# Swaps in a minibinder against glucosamine-6-phosphate deaminase

Target, glucosamine-6-phosphate deaminase: MAEKKFFNDIEITVADDYPEMCRIASEIILKSIEGSKETNLLVPTGTTPKGIYKILSGKDVFENVRFFNFDEYCTEGGLLPEDDPRSYKYYMKKHIFDNIDCLESYFPSEKNISEEGAYDRLIAEKGGIDICLVACGEDGHIFGFNFPGSSFDSVTRKVKMDEDTLRVNKKLTGMDVPEYAVTTGISTGMKSRKIVFIVSGKRKAEILKKIVYSDISEEIPASVLRKHKNCVWIVDKGAASEL

Starting binder: MRKLTEDEKYKAAVILDSIDDVLAGFNVAPIIARLKENGFDMDGVEDVDDVMELANNLSDEQRDAFYEVLLKLVEED

The two are predicted to dock like this:
């Protein structure tokens, strides 16, 4: 059974495994959206949240929920379209948005390619983010493509993908990864009223240790979460194995 | 087997994050083939989710070997 433990004065829920981590995170999300009140969620792509989306899919409780997404790839021709299998729009439609009825769903728009912060203003106009669900990369990037060195004050903007990442991905998959993305900034996610931070698997254990114990630094972007007054940390035993 | 340096671990982490960021629409068959050639049991491993599940469940020793395969793969022309 999951246990609440303290590491560096941070309360962390340590689930026995990935399915239990997903159930706990889903319960927090579902509890916050009960009733008729409009609720704004900021939600990730990737493999870590997939078990949560499986639990949420098919439920008839999202009619007053707005979903905001972190990012989308873009090329010189603009943001990837939703029917491109490489796009995050395609991913989110497949795993959750085609399986529920929600009030609205948003991605960063073409406007953010030349106008920083347009998405942040839209979020504010809609009442701000009630719950941000977020994972992190093994390098500590968070809230989208906010890689090491990204400013804690960053807003939604166009970022260039790292050249080594592009080369590595093409080598490994045989396909081109788009050169750019429009991503929410670190400040975008940190303005959320609640953050549900999820970390799964032994490959994440080393970065989770750094996030919890190292100095808060832009070189470890997810370390900023320790400044948030309402961040719920949910990890599995694999991820917690080095704490 | 040797321990990976911090630089090697970082490079391997970039590779895995790239795979995780390359969602269901990308073809991971080349990495699956290379891992199979290097002795990993890839039965039932077909997409990004399967690759990441494998990676998440490796022992420390298996993970170092997995990372070393990935590093060697990207060094080849």
């Amino acid at each position: 059974m999951a246990e609440k433990k303290f590491f560096n004065d941070i309360e962390i829920t340590v689930a026995d495994d990935y399915p239990e981590m997903c159930r706990i995170a889903s319960e927090i999300i579902l509890k916050s959206i009960e009733g008729s009140k409009e609720t704004n969620l900021l939600v990730p792509t990737g493999t870590t949240p997939k078990g949560i989306y499986k639990i949420l899919s098919g439920k008839d409780v999202f009619e007053n929920v707005r979903f905001f997404n972190f990012d989308e790839y873009c090329t010189e021709g603009g943001l990837l379209p939703e029917d491109d299998p490489r796009s995050y729009k395609y991913y989110m439609k497949k795993h959750i948005f085609d399986n529920i009825d929600c009030l609205e769903s948003y991605f960063p728009s073409e406007k953010n390619i030349s106008e920083e912060g347009a998405y942040d203003r839209l979020i504010a106009e809609k009442g701000g983010i009630d719950i941000c669900l977020v994972a992190c990369g093994e390098d500590g990037h968070i809230f989208g493509f906010n890689f090491p060195g990204s400013s804690f004050d960053s807003v939604t903007r166009k970022v260039k993908m790292d050249e080594d990442t592009l080369r590595v991905n093409k080598k490994l998959t045989g396909m081109d990864v788009p050169e750019y993305a429009v991503t929410t900034g670190i400040s975008t996610g940190m303005k959320s009223r609640k953050i549900v931070f999820i970390v799964s698997g032994k490959r994440k254990a080393e970065i989770l240790k750094k996030i919890v114990y190292s100095d808060i630094s832009e070189e470890i972007p997810a370390s900023v979460l320790r400044k948030h007054k309402n961040c719920v940390w949910i990890v599995d035993k694999g991820a917690a194995s080095e704490l | 087997m040797r321990k990976l340096t911090e630089d090697e671990k970082y490079k391997a982490a970039v590779i895995l994050d790239s795979i995780d960021d390359v969602l269901a629409g990308f073809n991971v068959a080349p990495i699956i083939a290379r891992l199979k050639e290097n002795g990993f049991d890839m039965d039932g491993v077909e997409d990004v989710d399967d690759v990441m599940e494998l990676a998440n469940n490796l022992s420390d020793e298996q993970r170092d070997a997995f990372y070393e395969v990935l590093l060697k793969l990207v060094e080849e022309d």

All structures and binding outcomes here are computed predictions, untested by experiment.

## Aspartate in place of Ala13 and Leu73, phenylalanine in place of Leu23

Problem: How do these swaps in the binder's first helix, fourth helix and loop fare?

Solution: The variant is predicted to bind worse, so the starting design remains the baseline. Originally, Ala13 rests on target Glu138, Leu73 on target Leu172, and Leu23 on target Thr45, Tyr88 and Tyr91. The variant has no reliable pose, so its contacts cannot explain the result.

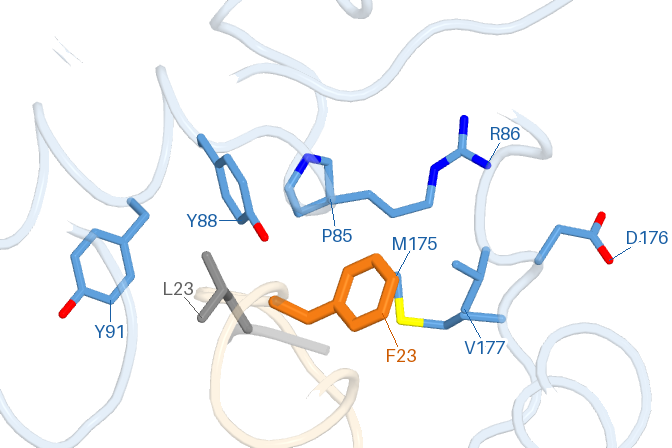
Phenylalanine (orange) in place of Leu23 (gray), with target residues in blue, including Arg86, Tyr88 and Tyr91. The close-ups each come from a single predicted structure, whose polar contacts are dashed; the text goes by what most predictions agree on, which may be fewer bonds.

## Methionine in place of Leu16

Problem: What does an unbranched side chain do here in the binder's first helix?

Solution: It is predicted to boost binding greatly and joins the baseline. Leucine only grazes target Glu138 and Arg203, whereas methionine packs against Glu138, perhaps because its flexible chain reaches further. Binder Ala13 and Val14 also gain packing on target Asp139 and Asp164, respectively.

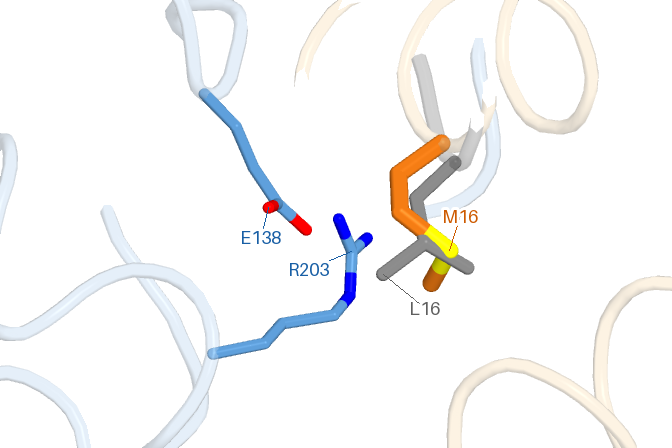
Methionine in place of Leu16, with target Glu138 and Arg203.

## Valine in place of Met52

Problem: What follows from shortening this side chain in the binder's third helix?

Solution: The swap is predicted to weaken binding sharply and is dropped. Methionine lies against target Arg203, while valine meets target Thr47 instead. Binder Asn56 loses its hydrogen bonds to the backbone of target Lys202 and Arg203. Valine may be too short to support this patch.

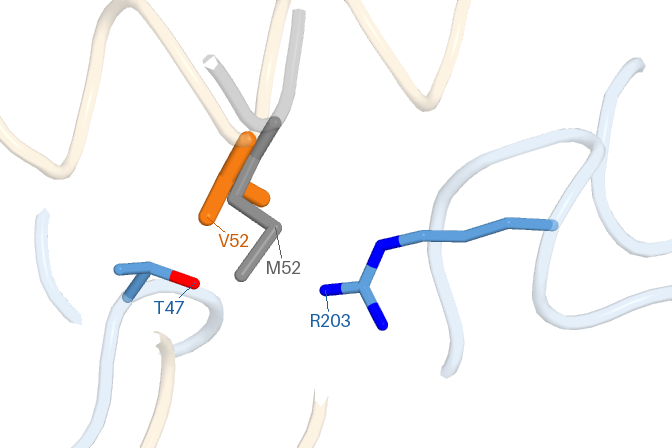
Valine in place of Met52, with target Thr47 and Arg203.

## Serine in place of Asp20, glycine in place of Val22, aspartate in place of Asn56

Problem: How does the binder respond to these swaps in its first helix, loop and third helix?

Solution: It is predicted to bind better, and all three enter the baseline. Ser20 gives up aspartate's salt bridge to target Arg203 but hydrogen-bonds to target Thr47, now also backbone to backbone. Asp56 keeps asparagine's contacts and adds its own salt bridge to Arg203. Position 22 makes little contact either way, but neighbouring Leu23 gains packing on target Asn169 and Pro178. No single swap can be credited.

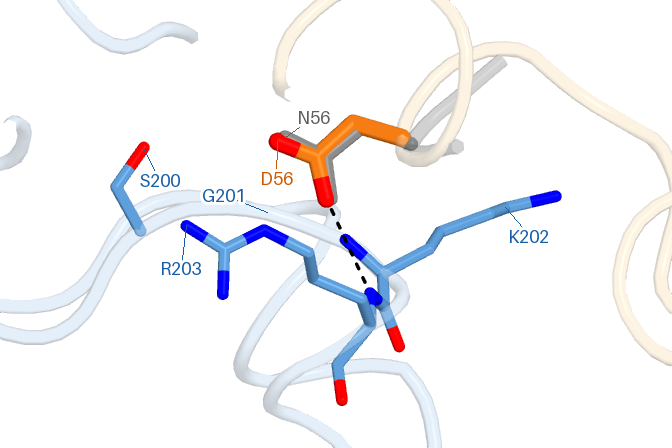
Aspartate in place of Asn56, with target Gly201, Lys202 and Arg203.

## Arginine in place of Lys9, phenylalanine in place of Leu23, tyrosine in place of Asp56

Problem: What do larger side chains do in the binder's first helix, loop and third helix?

Solution: Together they are predicted to diminish binding greatly, and none is kept. Arg9 loses lysine's salt bridge to target Glu206. Phe23 loses leucine's backbone hydrogen bond to target Tyr73. Tyr56 still touches target Gly201 but forfeits the bonds to target Lys202 and Arg203. Any of these losses could contribute.

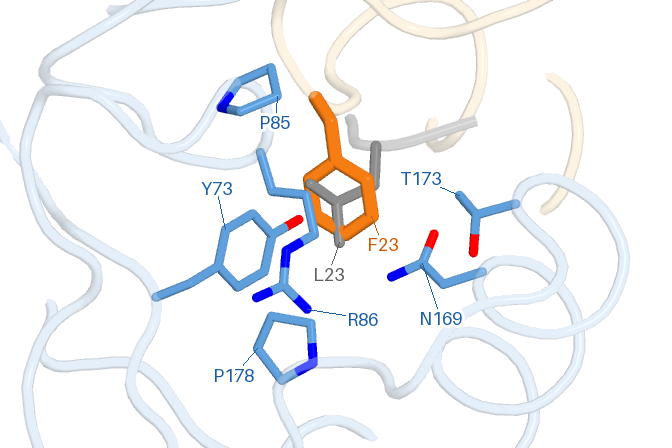
Phenylalanine in place of Leu23, with target Tyr73, Arg86 and Pro178, and the old binder overlaid on the new pose.

## Valine in place of Ala24, aspartate in place of Glu53, asparagine in place of Asp56

Problem: How do these conservative swaps in the binder's loop and third helix compare with the baseline?

Solution: They are predicted to strengthen binding and are carried forward. Val24, like alanine, sits on target Leu172, and position 53 has no lasting contact either way. Asn56 keeps the hydrogen bonds to the backbone of target Lys202 and Arg203 without the salt bridge, which therefore seems dispensable. The contacts do not explain the gain.

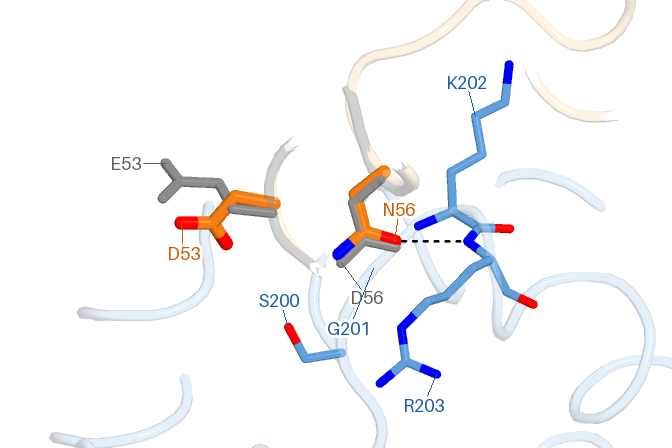
Asparagine in place of Asp56 and aspartate in place of Glu53, with target Gly201, Lys202 and Arg203.

## Phenylalanine in place of Leu23, leucine in place of Glu75, glutamine in place of Glu76

Problem: What happens when the binder's loop gains a ring and its C-terminal end loses charge?

Solution: The variant is predicted to bind worse and is set aside. Phe23 loses the backbone hydrogen bond to target Tyr73 and packing on target Asn169, Val177 and Pro178. Leu75 touches target Arg167 but cannot form glutamate's salt bridge. Gln76 loses a backbone hydrogen bond to target Lys171.

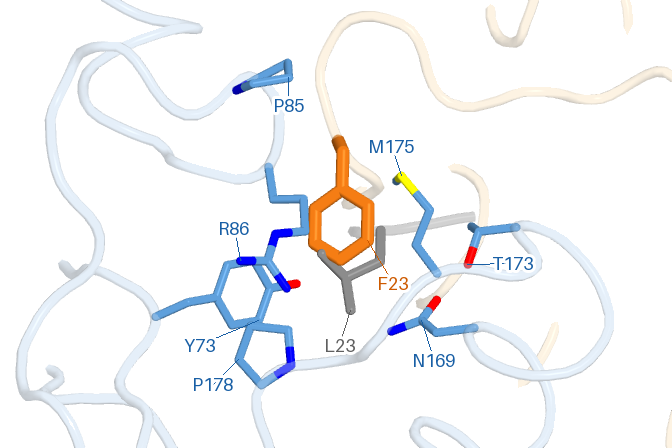
Phenylalanine in place of Leu23, with target Tyr73, Arg86 and Thr173.

## Glycine in place of Ser20, methionine in place of Leu23, lysine in place of Arg63

Problem: How do these swaps in the binder's first helix, loop and fourth helix affect binding?

Solution: They are predicted to weaken it markedly, so the baseline stands. Gly20 holds target Thr47 through its backbone but loses serine's hydrogen bond to target Arg203. Met23 leaves target Tyr73 and Arg86, lying against target Asn169, Leu172 and Thr173. Lys63 merely brushes target Lys202 and Arg203, where arginine packs despite the like charges.

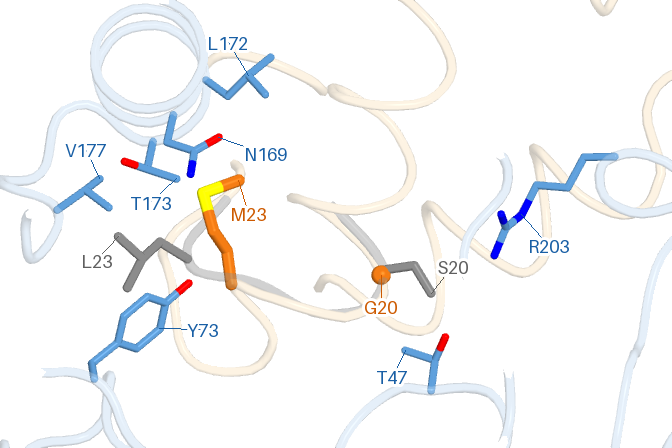
Methionine in place of Leu23 and glycine in place of Ser20, with target Thr47, Leu172, Thr173 and Arg203.

## Tryptophan in place of Glu6, lysine in place of Tyr10, histidine in place of Lys11

Problem: What comes of remodelling the start of the binder's first helix?

Solution: The variant is predicted to bind much worse and is discarded. Trp6 packs on target Asp139, Ile207 and Lys210, where glutamate hardly makes contact. Lys10 keeps tyrosine's contact with Asp139 and adds a salt bridge to target Glu219. His11 hydrogen-bonds to target Asp164, which lysine only skims. However, binder Asp17 loses its hold on target Gly137 and Glu138, which may outweigh these gains.

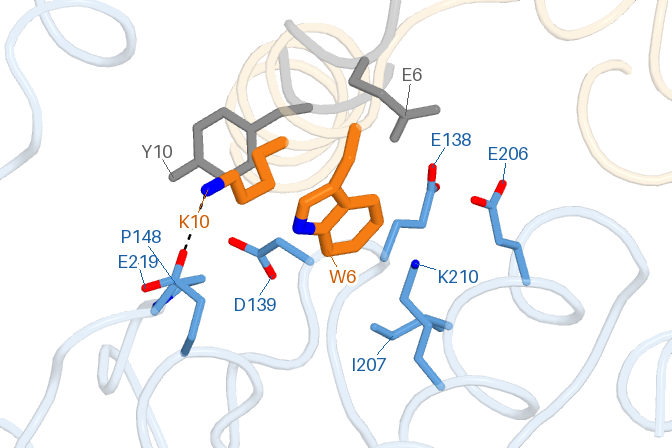
Lysine in place of Tyr10 and tryptophan in place of Glu6, with target Asp139, Ile207, Lys210 and Glu219.

## Histidine in place of Ala13, aspartate in place of Leu23, glutamine in place of Asn56

Problem: How do these polar side chains suit the binder's first helix, loop and third helix?

Solution: The set is predicted to diminish binding steeply and is not kept. His13 hydrogen-bonds to target Glu138 but loses alanine's packing on target Asp139. Asp23 leaves leucine's site around target Tyr73 and forms a salt bridge with target Lys50. Gln56, perhaps too long, loses the hydrogen bonds to the backbone of target Lys202 and Arg203.

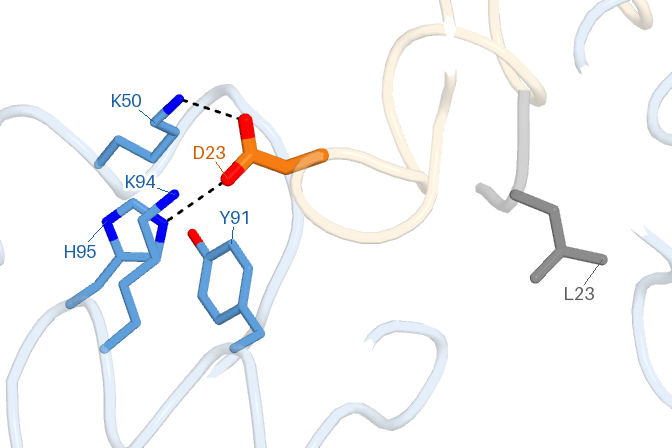
Aspartate in place of Leu23, with target Lys50, Tyr91 and His95, and the old binder overlaid on the new pose.

## Lysine in place of Asp17

Problem: What does reversing this charge in the binder's first helix do?

Solution: It is predicted to weaken binding greatly, so aspartate stays. Asp17 hydrogen-bonds to the backbone of target Glu138 and Asp139, despite Asp139's like charge. Lysine loses those bonds and rests on target His141 and Phe145. A short hydrogen-bond acceptor apparently matters more here than opposite charge.

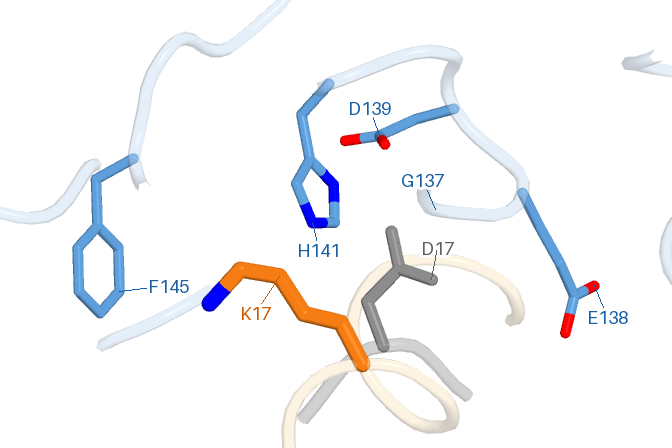
Lysine in place of Asp17, with target Glu138, Asp139, His141 and Phe145.

## Glycine in place of Ser20 and Val24, leucine in place of Arg63

Problem: How does the binder fare with smaller residues in its first helix, loop and fourth helix?

Solution: It is predicted to bind far worse, leaving the baseline unchanged. Gly20 keeps only the backbone-to-backbone bond with target Thr47. Gly24 trades packing on target Leu172 for a backbone bond to target Pro85. Leu63 touches target Arg203 but no longer target Lys202. The glycines may also loosen the binder.

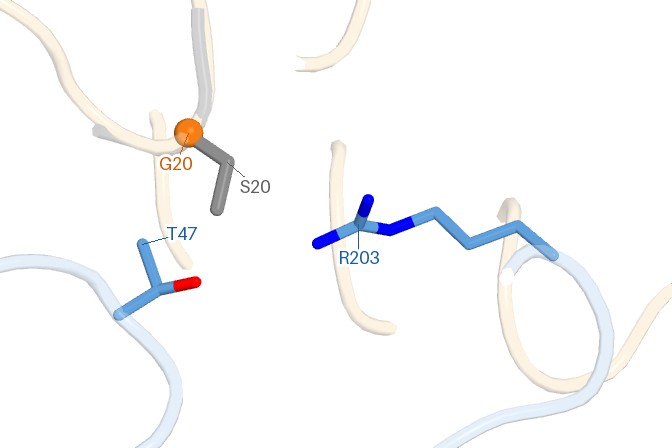
Glycine in place of Ser20, with target Thr47 and Arg203.

## Glutamate in place of Asp21, glutamine in place of Asp49, alanine in place of Asp77

Problem: What follows from replacing aspartates in the binder's first helix, third helix and tail?

Solution: The swaps are predicted to diminish binding and are dropped. Glu21 hydrogen-bonds to target His141 but gives up target Gly46 and Tyr88. Neutral Gln49 loses the salt bridge to target Lys50. Ala77 packs on target Arg167, Val168 and Lys171, improving on aspartate's faint contact, though apparently not enough to compensate.

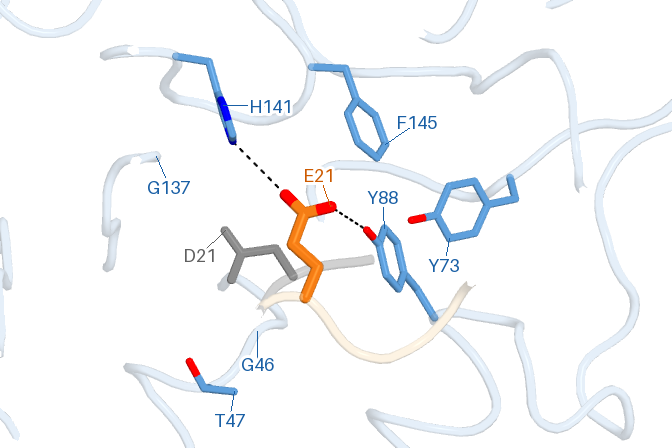
Glutamate in place of Asp21, with target Gly46, Tyr88 and His141.

## Glutamine in place of Met52

Problem: How does a polar side chain of similar length do here in the binder's third helix?

Solution: It is predicted to weaken binding substantially, so methionine stays. In this baseline, methionine packs on target Thr47 and Arg203. Glutamine does too and hydrogen-bonds to both, but binder Ser20 loses a hydrogen bond to Thr47, possibly through competition. Taken with the valine result, this suggests the position needs both length and nonpolar character.

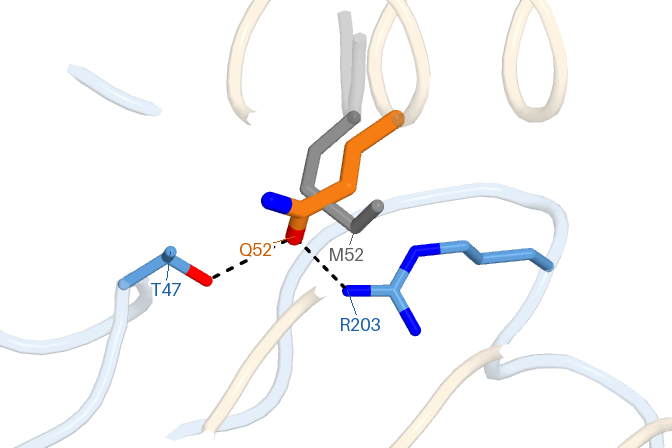
Glutamine in place of Met52, with target Thr47 and Arg203.

## Tyrosine in place of Leu23

Problem: What does an aromatic swap do on its own in the binder's loop?

Solution: The variant is predicted to bind worse, and leucine is retained. Tyrosine still packs on target Tyr73, Arg86 and Pro178, but loses target Asn169 and Val177 and the backbone hydrogen bond to Tyr73. Binder Val24 also leaves target Leu172. Leucine's compact, branched shape probably seats the loop better.

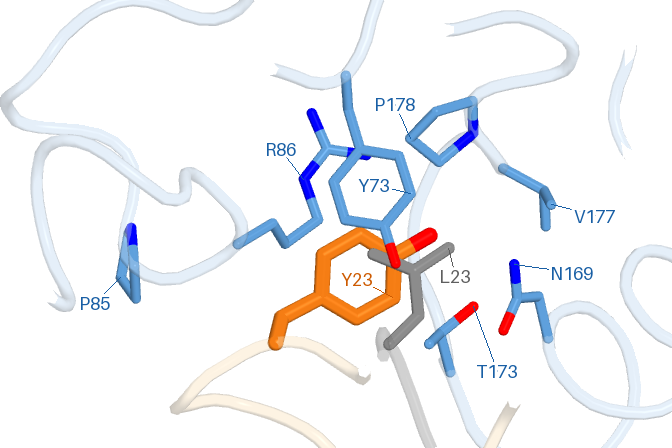
Tyrosine in place of Leu23, with target Tyr73, Arg86, Thr173 and Pro178.

## Arginine in place of Ala13

Problem: What does a long, positive side chain do here in the binder's first helix?

Solution: It is predicted to diminish binding heavily and is not adopted. Alanine nestles against target Glu138 and Asp139. Arginine keeps Glu138 and gains a salt bridge to target Glu206, but binder Met16 loses its packing on Glu138, and binder Asp17 its bond to the Asp139 backbone. The added bulk probably disturbs the helix's close fit.

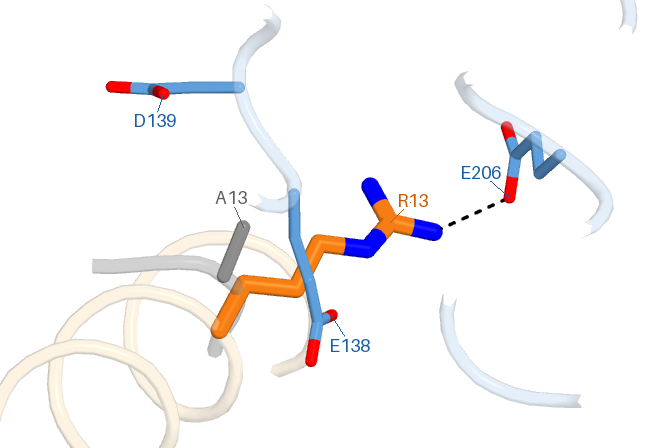
Arginine in place of Ala13, with target Glu138, Asp139 and Glu206.

## What this target wants from a binder

The best design is predicted to bind far better than the start. It carries methionine in place of Leu16, serine in place of Asp20, glycine in place of Val22, valine in place of Ala24 and aspartate in place of Glu53.

Final binder: MRKLTEDEKYKAAVIMDSISDGLVGFNVAPIIARLKENGFDMDGVEDVDDVMDLANNLSDEQRDAFYEVLLKLVEED

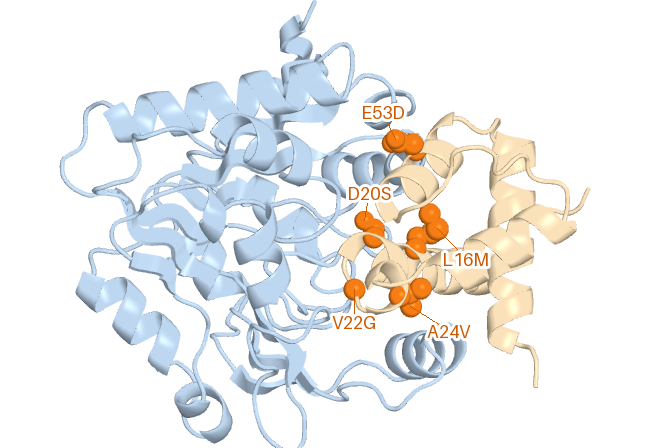
The final complex, with the target pale blue, the binder pale orange and side chains that differ from the start as orange spheres.

Against the target's Gly137–Asp139 loop, the predictions favor a small residue at binder position 13, flexible methionine at 16 and a short hydrogen-bond acceptor at 17. In the binder's loop, they favor leucine at 23, among target Tyr73, Arg86 and Pro178. Around target Thr47 and Arg203, they favor long, nonpolar methionine at 52.

Less certain, because they come from combined swaps, are serine at binder position 20, valine at 24, asparagine or aspartate at 56, arginine at 63, and acidic residues at 49 and 75 facing target Lys50 and Arg167.

The predictions argue against bulk at 13, rings at 23, a short or polar side chain at 52, and long positive side chains at 13 or 17 chosen simply because the target is acidic there. New contacts seem to help little when they cost existing backbone hydrogen bonds and close packing.